Side-chain swaps in a minibinder for an SRPBCC family protein

The target is an SRPBCC family protein.

Target sequence: MPVTVTTRIAAAPEAVWDLVADITRMGQWSPETTRCRWLTEPPGPRVGARFTGANAHRGRRWRTVCTVVAADRGREFSFDVVGAGFLAVARWTYTFRPVDGGCEVTETYTDRRGPALKLFGIAALGITDRDAHNRRTMTETLARLRAAAQA

Starting binder sequence: DKARRVAELRRIYKSLPPEVGDRILDDALALAKAVRARIKRQGPSPEILEQLEGTEDIIDIFERAKAAR

Every structure and binding outcome described here is computed rather than measured.

Step 1 makes two swaps in the starting binder, R to E at position 5 and L to R at position 25, and together they are predicted to strongly disfavor binding. R5, in helix 1, hydrogen bonds to the backbone of target A123 and A124 and rests against A123, L125 and G126, while L25, in helix 2, only grazes target L119. The variant cannot be placed reliably on the target. Losing the arginine's contacts is a plausible cause, but neither swap is tested alone. The starting design remains the template, the best design so far, on which the next variant is built.

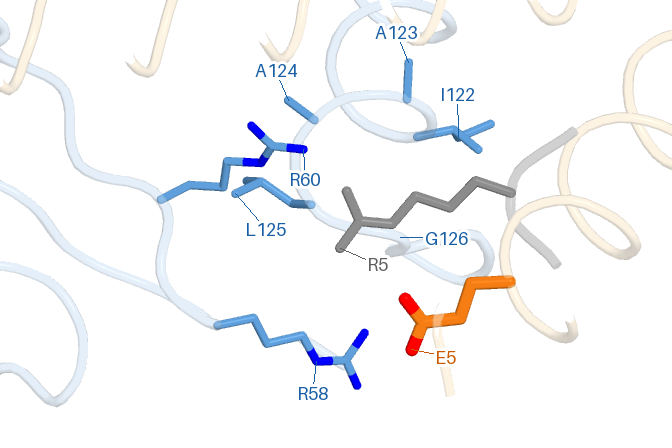
R to E at position 5, overlaid on the template's pose, with the old side chain gray, the new one orange, and target R58, R60 and I122 through G126 blue. The close-ups each come from a single predicted structure, whose polar contacts are dashed; the text goes by what most predictions agree on, which may be fewer bonds.

Step 2 swaps A to E at position 34, and the predicted change in binding is negligible. In helix 2, the longer glutamate lies against target F86, which alanine hardly reaches. Binder V35 also gains contact with F86, but binder R38 loses its hydrogen bond to target A84. These changes may offset each other, and A34 stays.

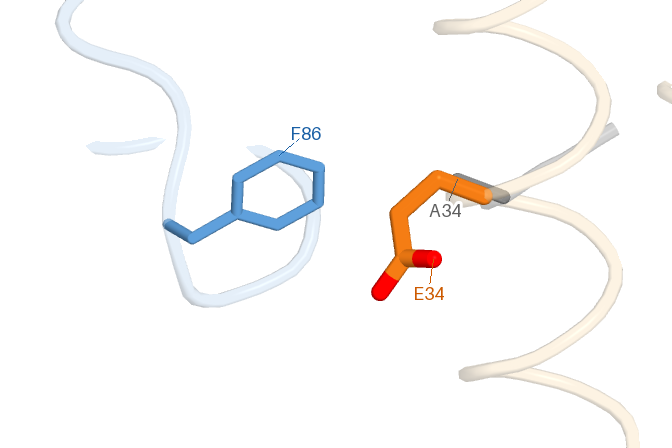
A to E at position 34, beside target F86.

Step 3 tries R to I at position 4, and the computed verdict is that it matters little. This helix 1 arginine sits near another positive charge, target R58, whereas isoleucine makes no lasting target contact. Binder R5 also loses touch with target L125. Any relief from repulsion seems to bring no net gain, so the swap is not kept.

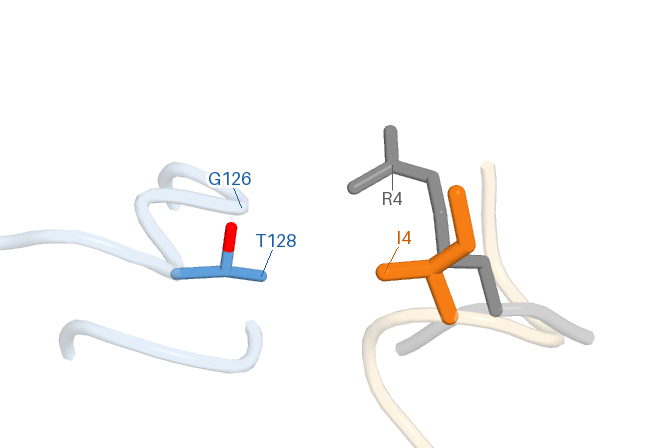
R to I at position 4, with target G126 and T128.

In step 4, a variant with L to I at position 25 and V to T at position 35 shows reduced predicted binding. Both sites are in helix 2, where L25 is peripheral and V35 nestles against target A84 and F120. Threonine has valine's shape but would bring a hydroxyl into that nonpolar contact. This may explain the loss, although two swaps and an uncertain pose leave the cause open. Both are dropped.

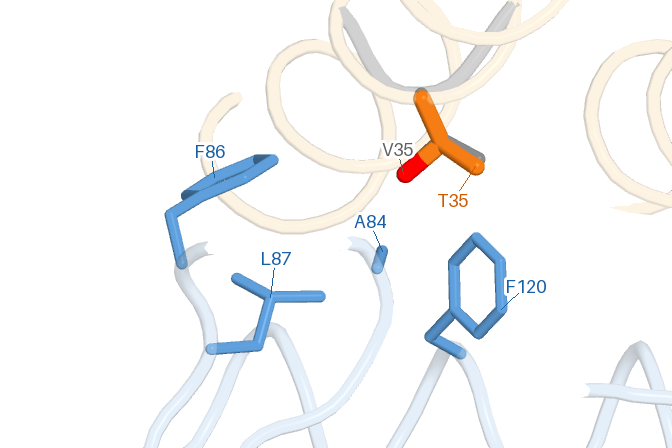
V to T at position 35, overlaid on the template's pose near target A84, F86, L87 and F120.

Carrying I to Q at position 24 and L to D at position 31, the binder of step 5 is expected to bind worse than the template. In helix 2, I24 touches target P115 and L119, and L31 fits among target F86, L87, A116, L117 and F120. No dependable pose emerges for the variant. Burying an amide and a carboxylate against this oily surface is probably costly, though their effects cannot be separated. The template stands.

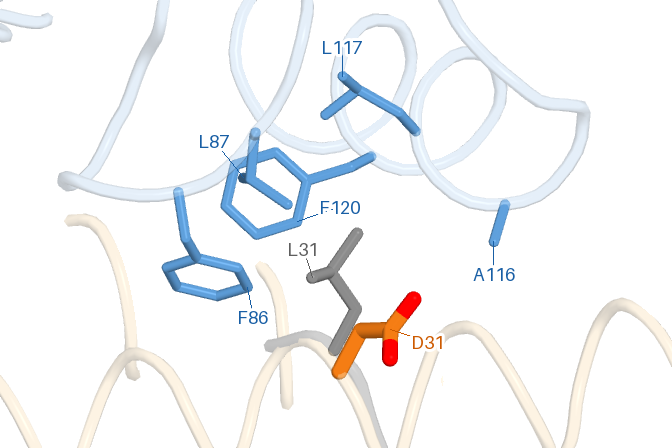
L to D at position 31, overlaid on the template's pose among target F86, L87, A116, L117 and F120.

In step 6, D to A at position 57 has a neutral influence on modelled binding. The helix 3 aspartate forms a salt bridge with target R60, while alanine has no regular partner. Binder R4 also no longer sits near target R58. Salt bridges often add little because water solvates the separated charges well, which may be the case here. D57 is retained.

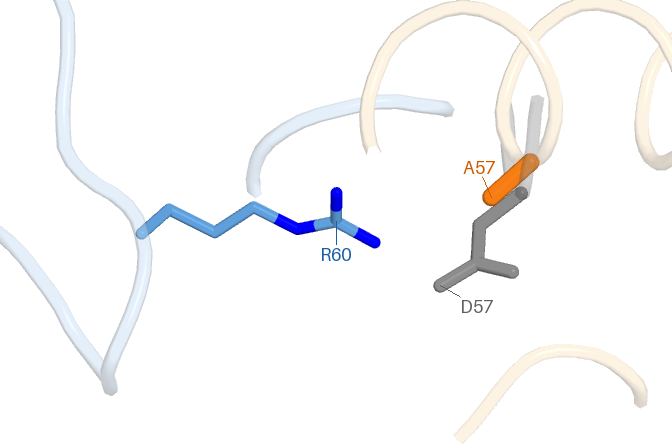
D to A at position 57, with target R60.

Step 7 swaps R to Y at position 38, and predicted binding increases. The helix 2 arginine hydrogen bonds to the backbone of target A84 and leans on F86. Tyrosine instead lies against A84 and G85, and binder L31 loses its contact with target F86. Alanine and glycine leave the backbone of this target loop accessible, so a flat ring may cover it better than a flexible, charged chain. Y38 enters the template.

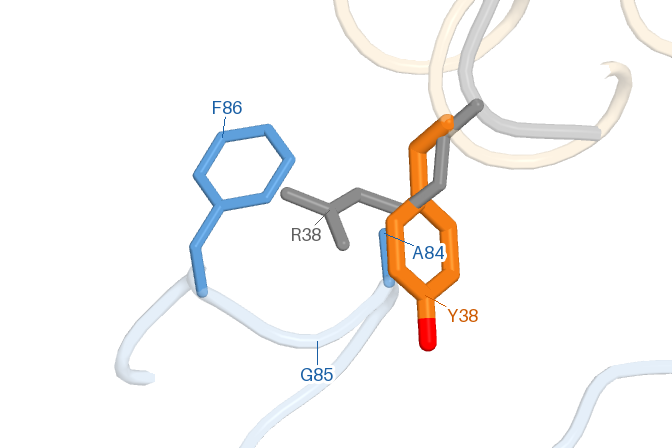
R to Y at position 38, beside target A84, G85 and F86.

Step 8 tries E to Q at position 8, and the computed verdict is beneficial. Glutamate, in helix 1, touches target T128. Glutamine keeps that contact, reaches target G126 and hydrogen bonds to its backbone. An amide can donate a hydrogen bond where a carboxylate cannot, and removing the charge may help as well. Q8 is carried forward.

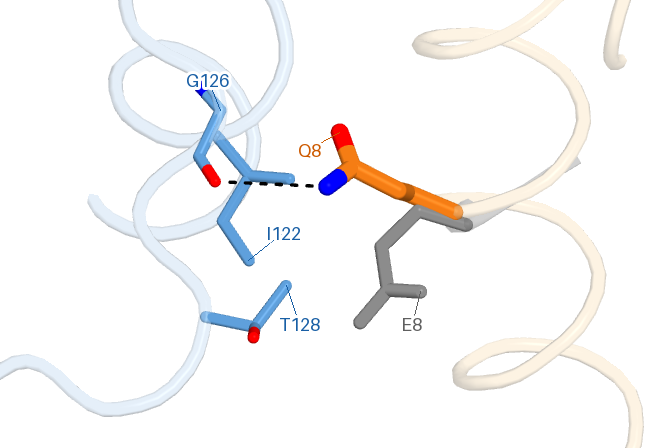
E to Q at position 8, with target I122, G126 and T128.

In step 9, the variant with Q to R at position 8 shows greatly reduced predicted binding. Arginine still hydrogen bonds to target G126, touches G126 and T128, and even reaches I122, while binder R5 loses contact with target G126. The contacts hardly account for so large a drop. Since glutamine outperforms both charged residues, the site seems to prefer a neutral side chain, and Q8 stays.

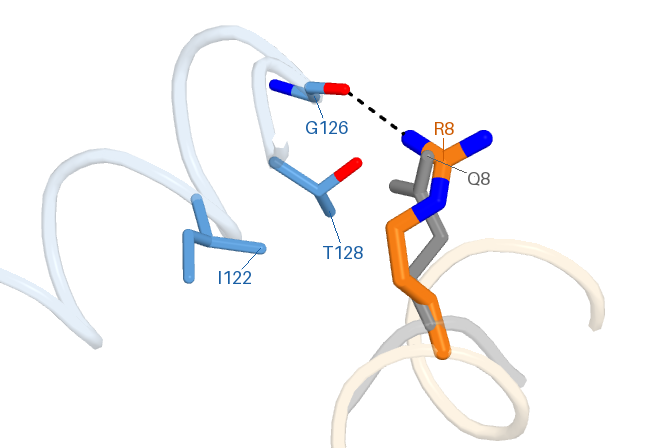
Q to R at position 8, with target I122, G126 and T128.

Carrying Y to R at position 38, the binder of step 10 is expected to bind far worse than the template. Arginine recovers its hydrogen bond to target A84 and touches G85 and F86, but the ring's packing against A84 is gone. Binder L31 also trades target F120 for F86. As in step 7, the hydrogen bond appears to be a poor substitute for the ring, and Y38 is kept.

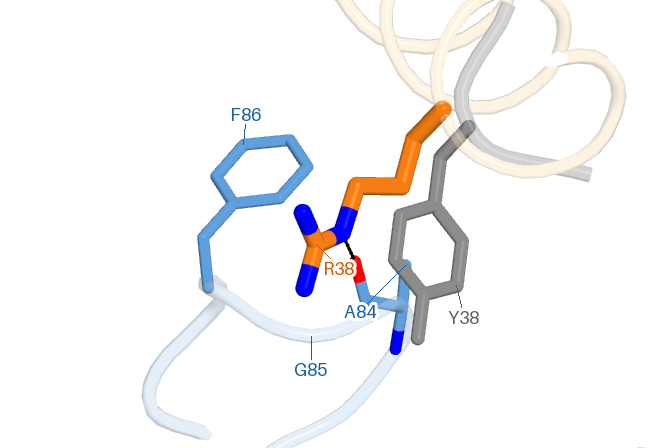
Y to R at position 38, beside target A84, G85 and F86.

Step 11 combines I to V at position 12 with E to Y at position 47, a pair predicted to favor binding. In helix 1, the template's I12 contacts target I122, and the smaller valine meets both L119 and I122. In helix 3, E47 forms a salt bridge with target R63, whereas tyrosine lies along R61 and R63 and hydrogen bonds to the backbone of R63. Binder Q51 gains a hydrogen bond to the backbone of target R61. Aromatic rings often sit well against arginines, but either swap could supply the gain. Both join the template.

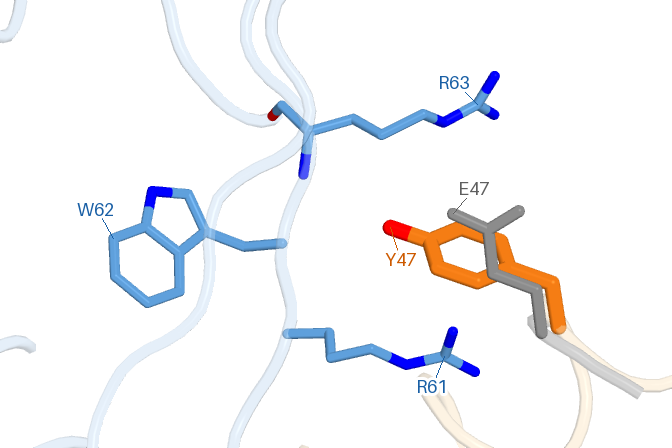
E to Y at position 47, with target R61, W62 and R63.

Step 12 swaps Y to L at position 38, and predicted binding decreases. Leucine contacts target F86 in place of A84 and G85, and binder V35 also loses its hold on target A84. Hydrophobicity alone is apparently not enough at this loop, so the template keeps tyrosine.

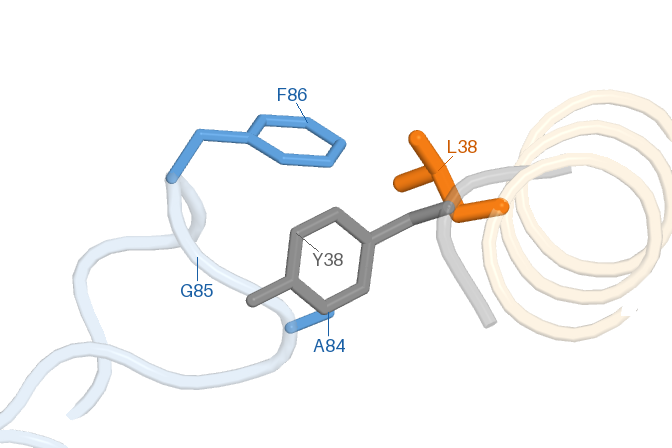
Y to L at position 38, beside target A84, G85 and F86.

Step 13 tries Y to H at position 38, and the computed verdict is a near tie. Histidine gives up target G85, but rests against A84 and F86 and hydrogen bonds to the A84 backbone. The two residues that fare best here both bring an aromatic ring and pack against A84, which suggests that this is the useful feature. With no clear gain, Y38 remains.

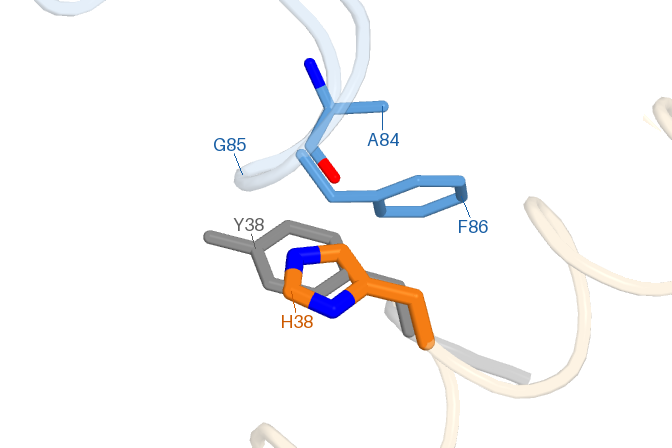
Y to H at position 38, beside target A84, G85 and F86.

In step 14, the variant with A to R at position 32 shows sharply reduced predicted binding. The methyl group of A32, in helix 2, sits directly against target F120. With arginine there, the binder finds no convincing placement, probably because a long, charged side chain cannot fit against the ring. The swap is discarded.

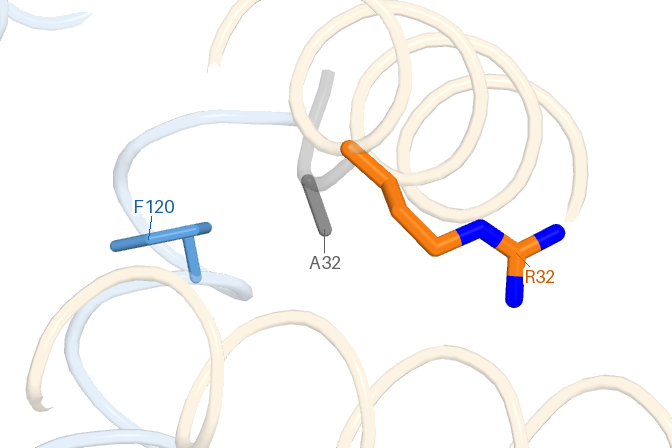
A to R at position 32, overlaid on the template's pose beside target F120.

Carrying V to L at position 35 and I to L at position 58, the binder of step 15 is expected to bind far worse than the template. L35 only brushes target A84, F86 and F120, where valine sits snugly on A84 and F120. L58, in helix 3, keeps isoleucine's contacts with target F120, A123 and A124. Elsewhere in the binder, Q8 loses its hydrogen bond to target G126, V12 loses target L119, and Y38 shifts from target G85 to F86. The altered shapes may disturb the seating of the whole binder, though neither swap can be singled out. Neither is kept.

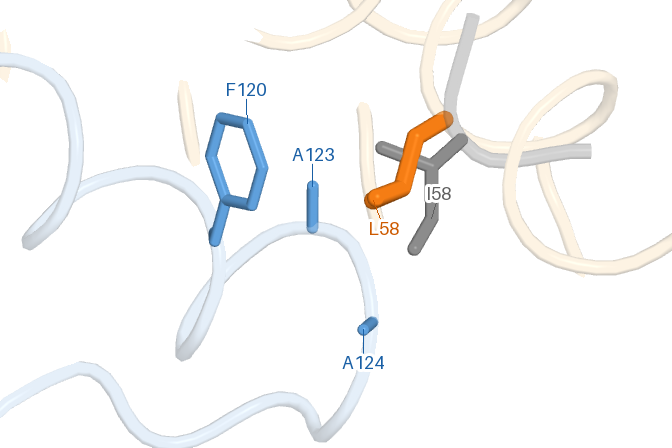
I to L at position 58, with target F120, A123 and A124.

In step 16, E to T at position 50 is predicted to disfavor binding. The helix 3 glutamate forms a salt bridge with target R61, and the shorter, neutral threonine makes no consistent contact. A bridge appears between binder D57 and target R60 but seemingly does not compensate. E50 stays.

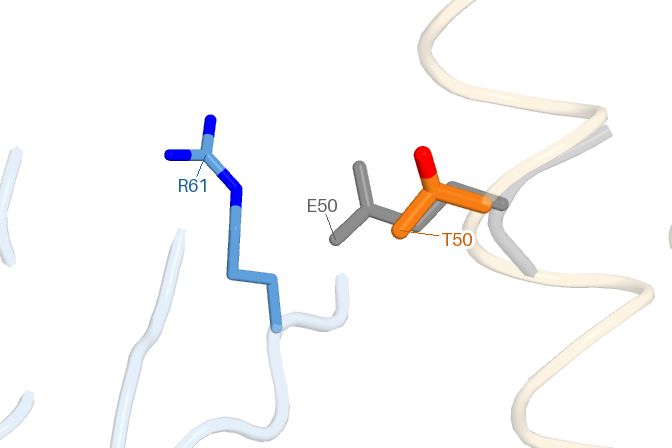
E to T at position 50, with target R61.

The best design overall is the template from step 11, predicted to bind far better than the start, with a confidently modelled interface. It carries E to Q at position 8, I to V at position 12, R to Y at position 38 and E to Y at position 47.

Final binder sequence: DKARRVAQLRRVYKSLPPEVGDRILDDALALAKAVRAYIKRQGPSPYILEQLEGTEDIIDIFERAKAAR

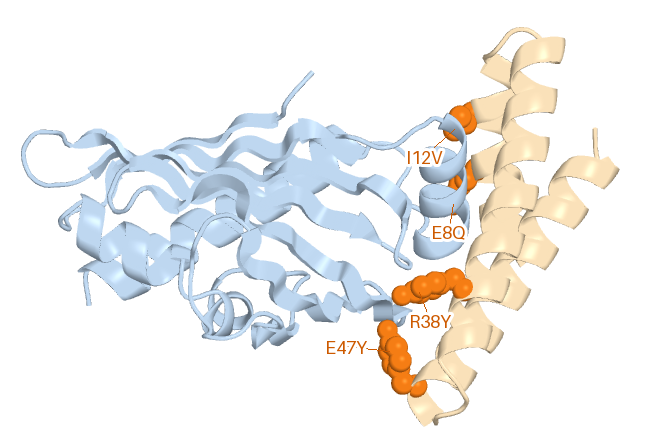
The final complex, with the target pale blue, the binder pale orange and the side chains that differ from the start as orange spheres.

The predictions favor a binder that covers the target helix from P115 to A124 with closely fitted nonpolar side chains: L9, V12, I24, A28, L31, A32, V35, I58 and F62. Around this core, they favor a neutral amide at position 8 beside target G126, an aromatic ring at position 38 against target A84, and glutamate at position 50 facing target R61. Binder R5 and Y47 add backbone hydrogen bonds to the target, although their value is inferred only from paired swaps. Positions 4, 34 and 57 tolerate the changes tried. The predictions argue against charge at position 8, arginine at 32, and arginine or leucine at 38. The paired swaps also warn against making the core polar or reshaping it at positions 35 and 58, even with residues that look conservative.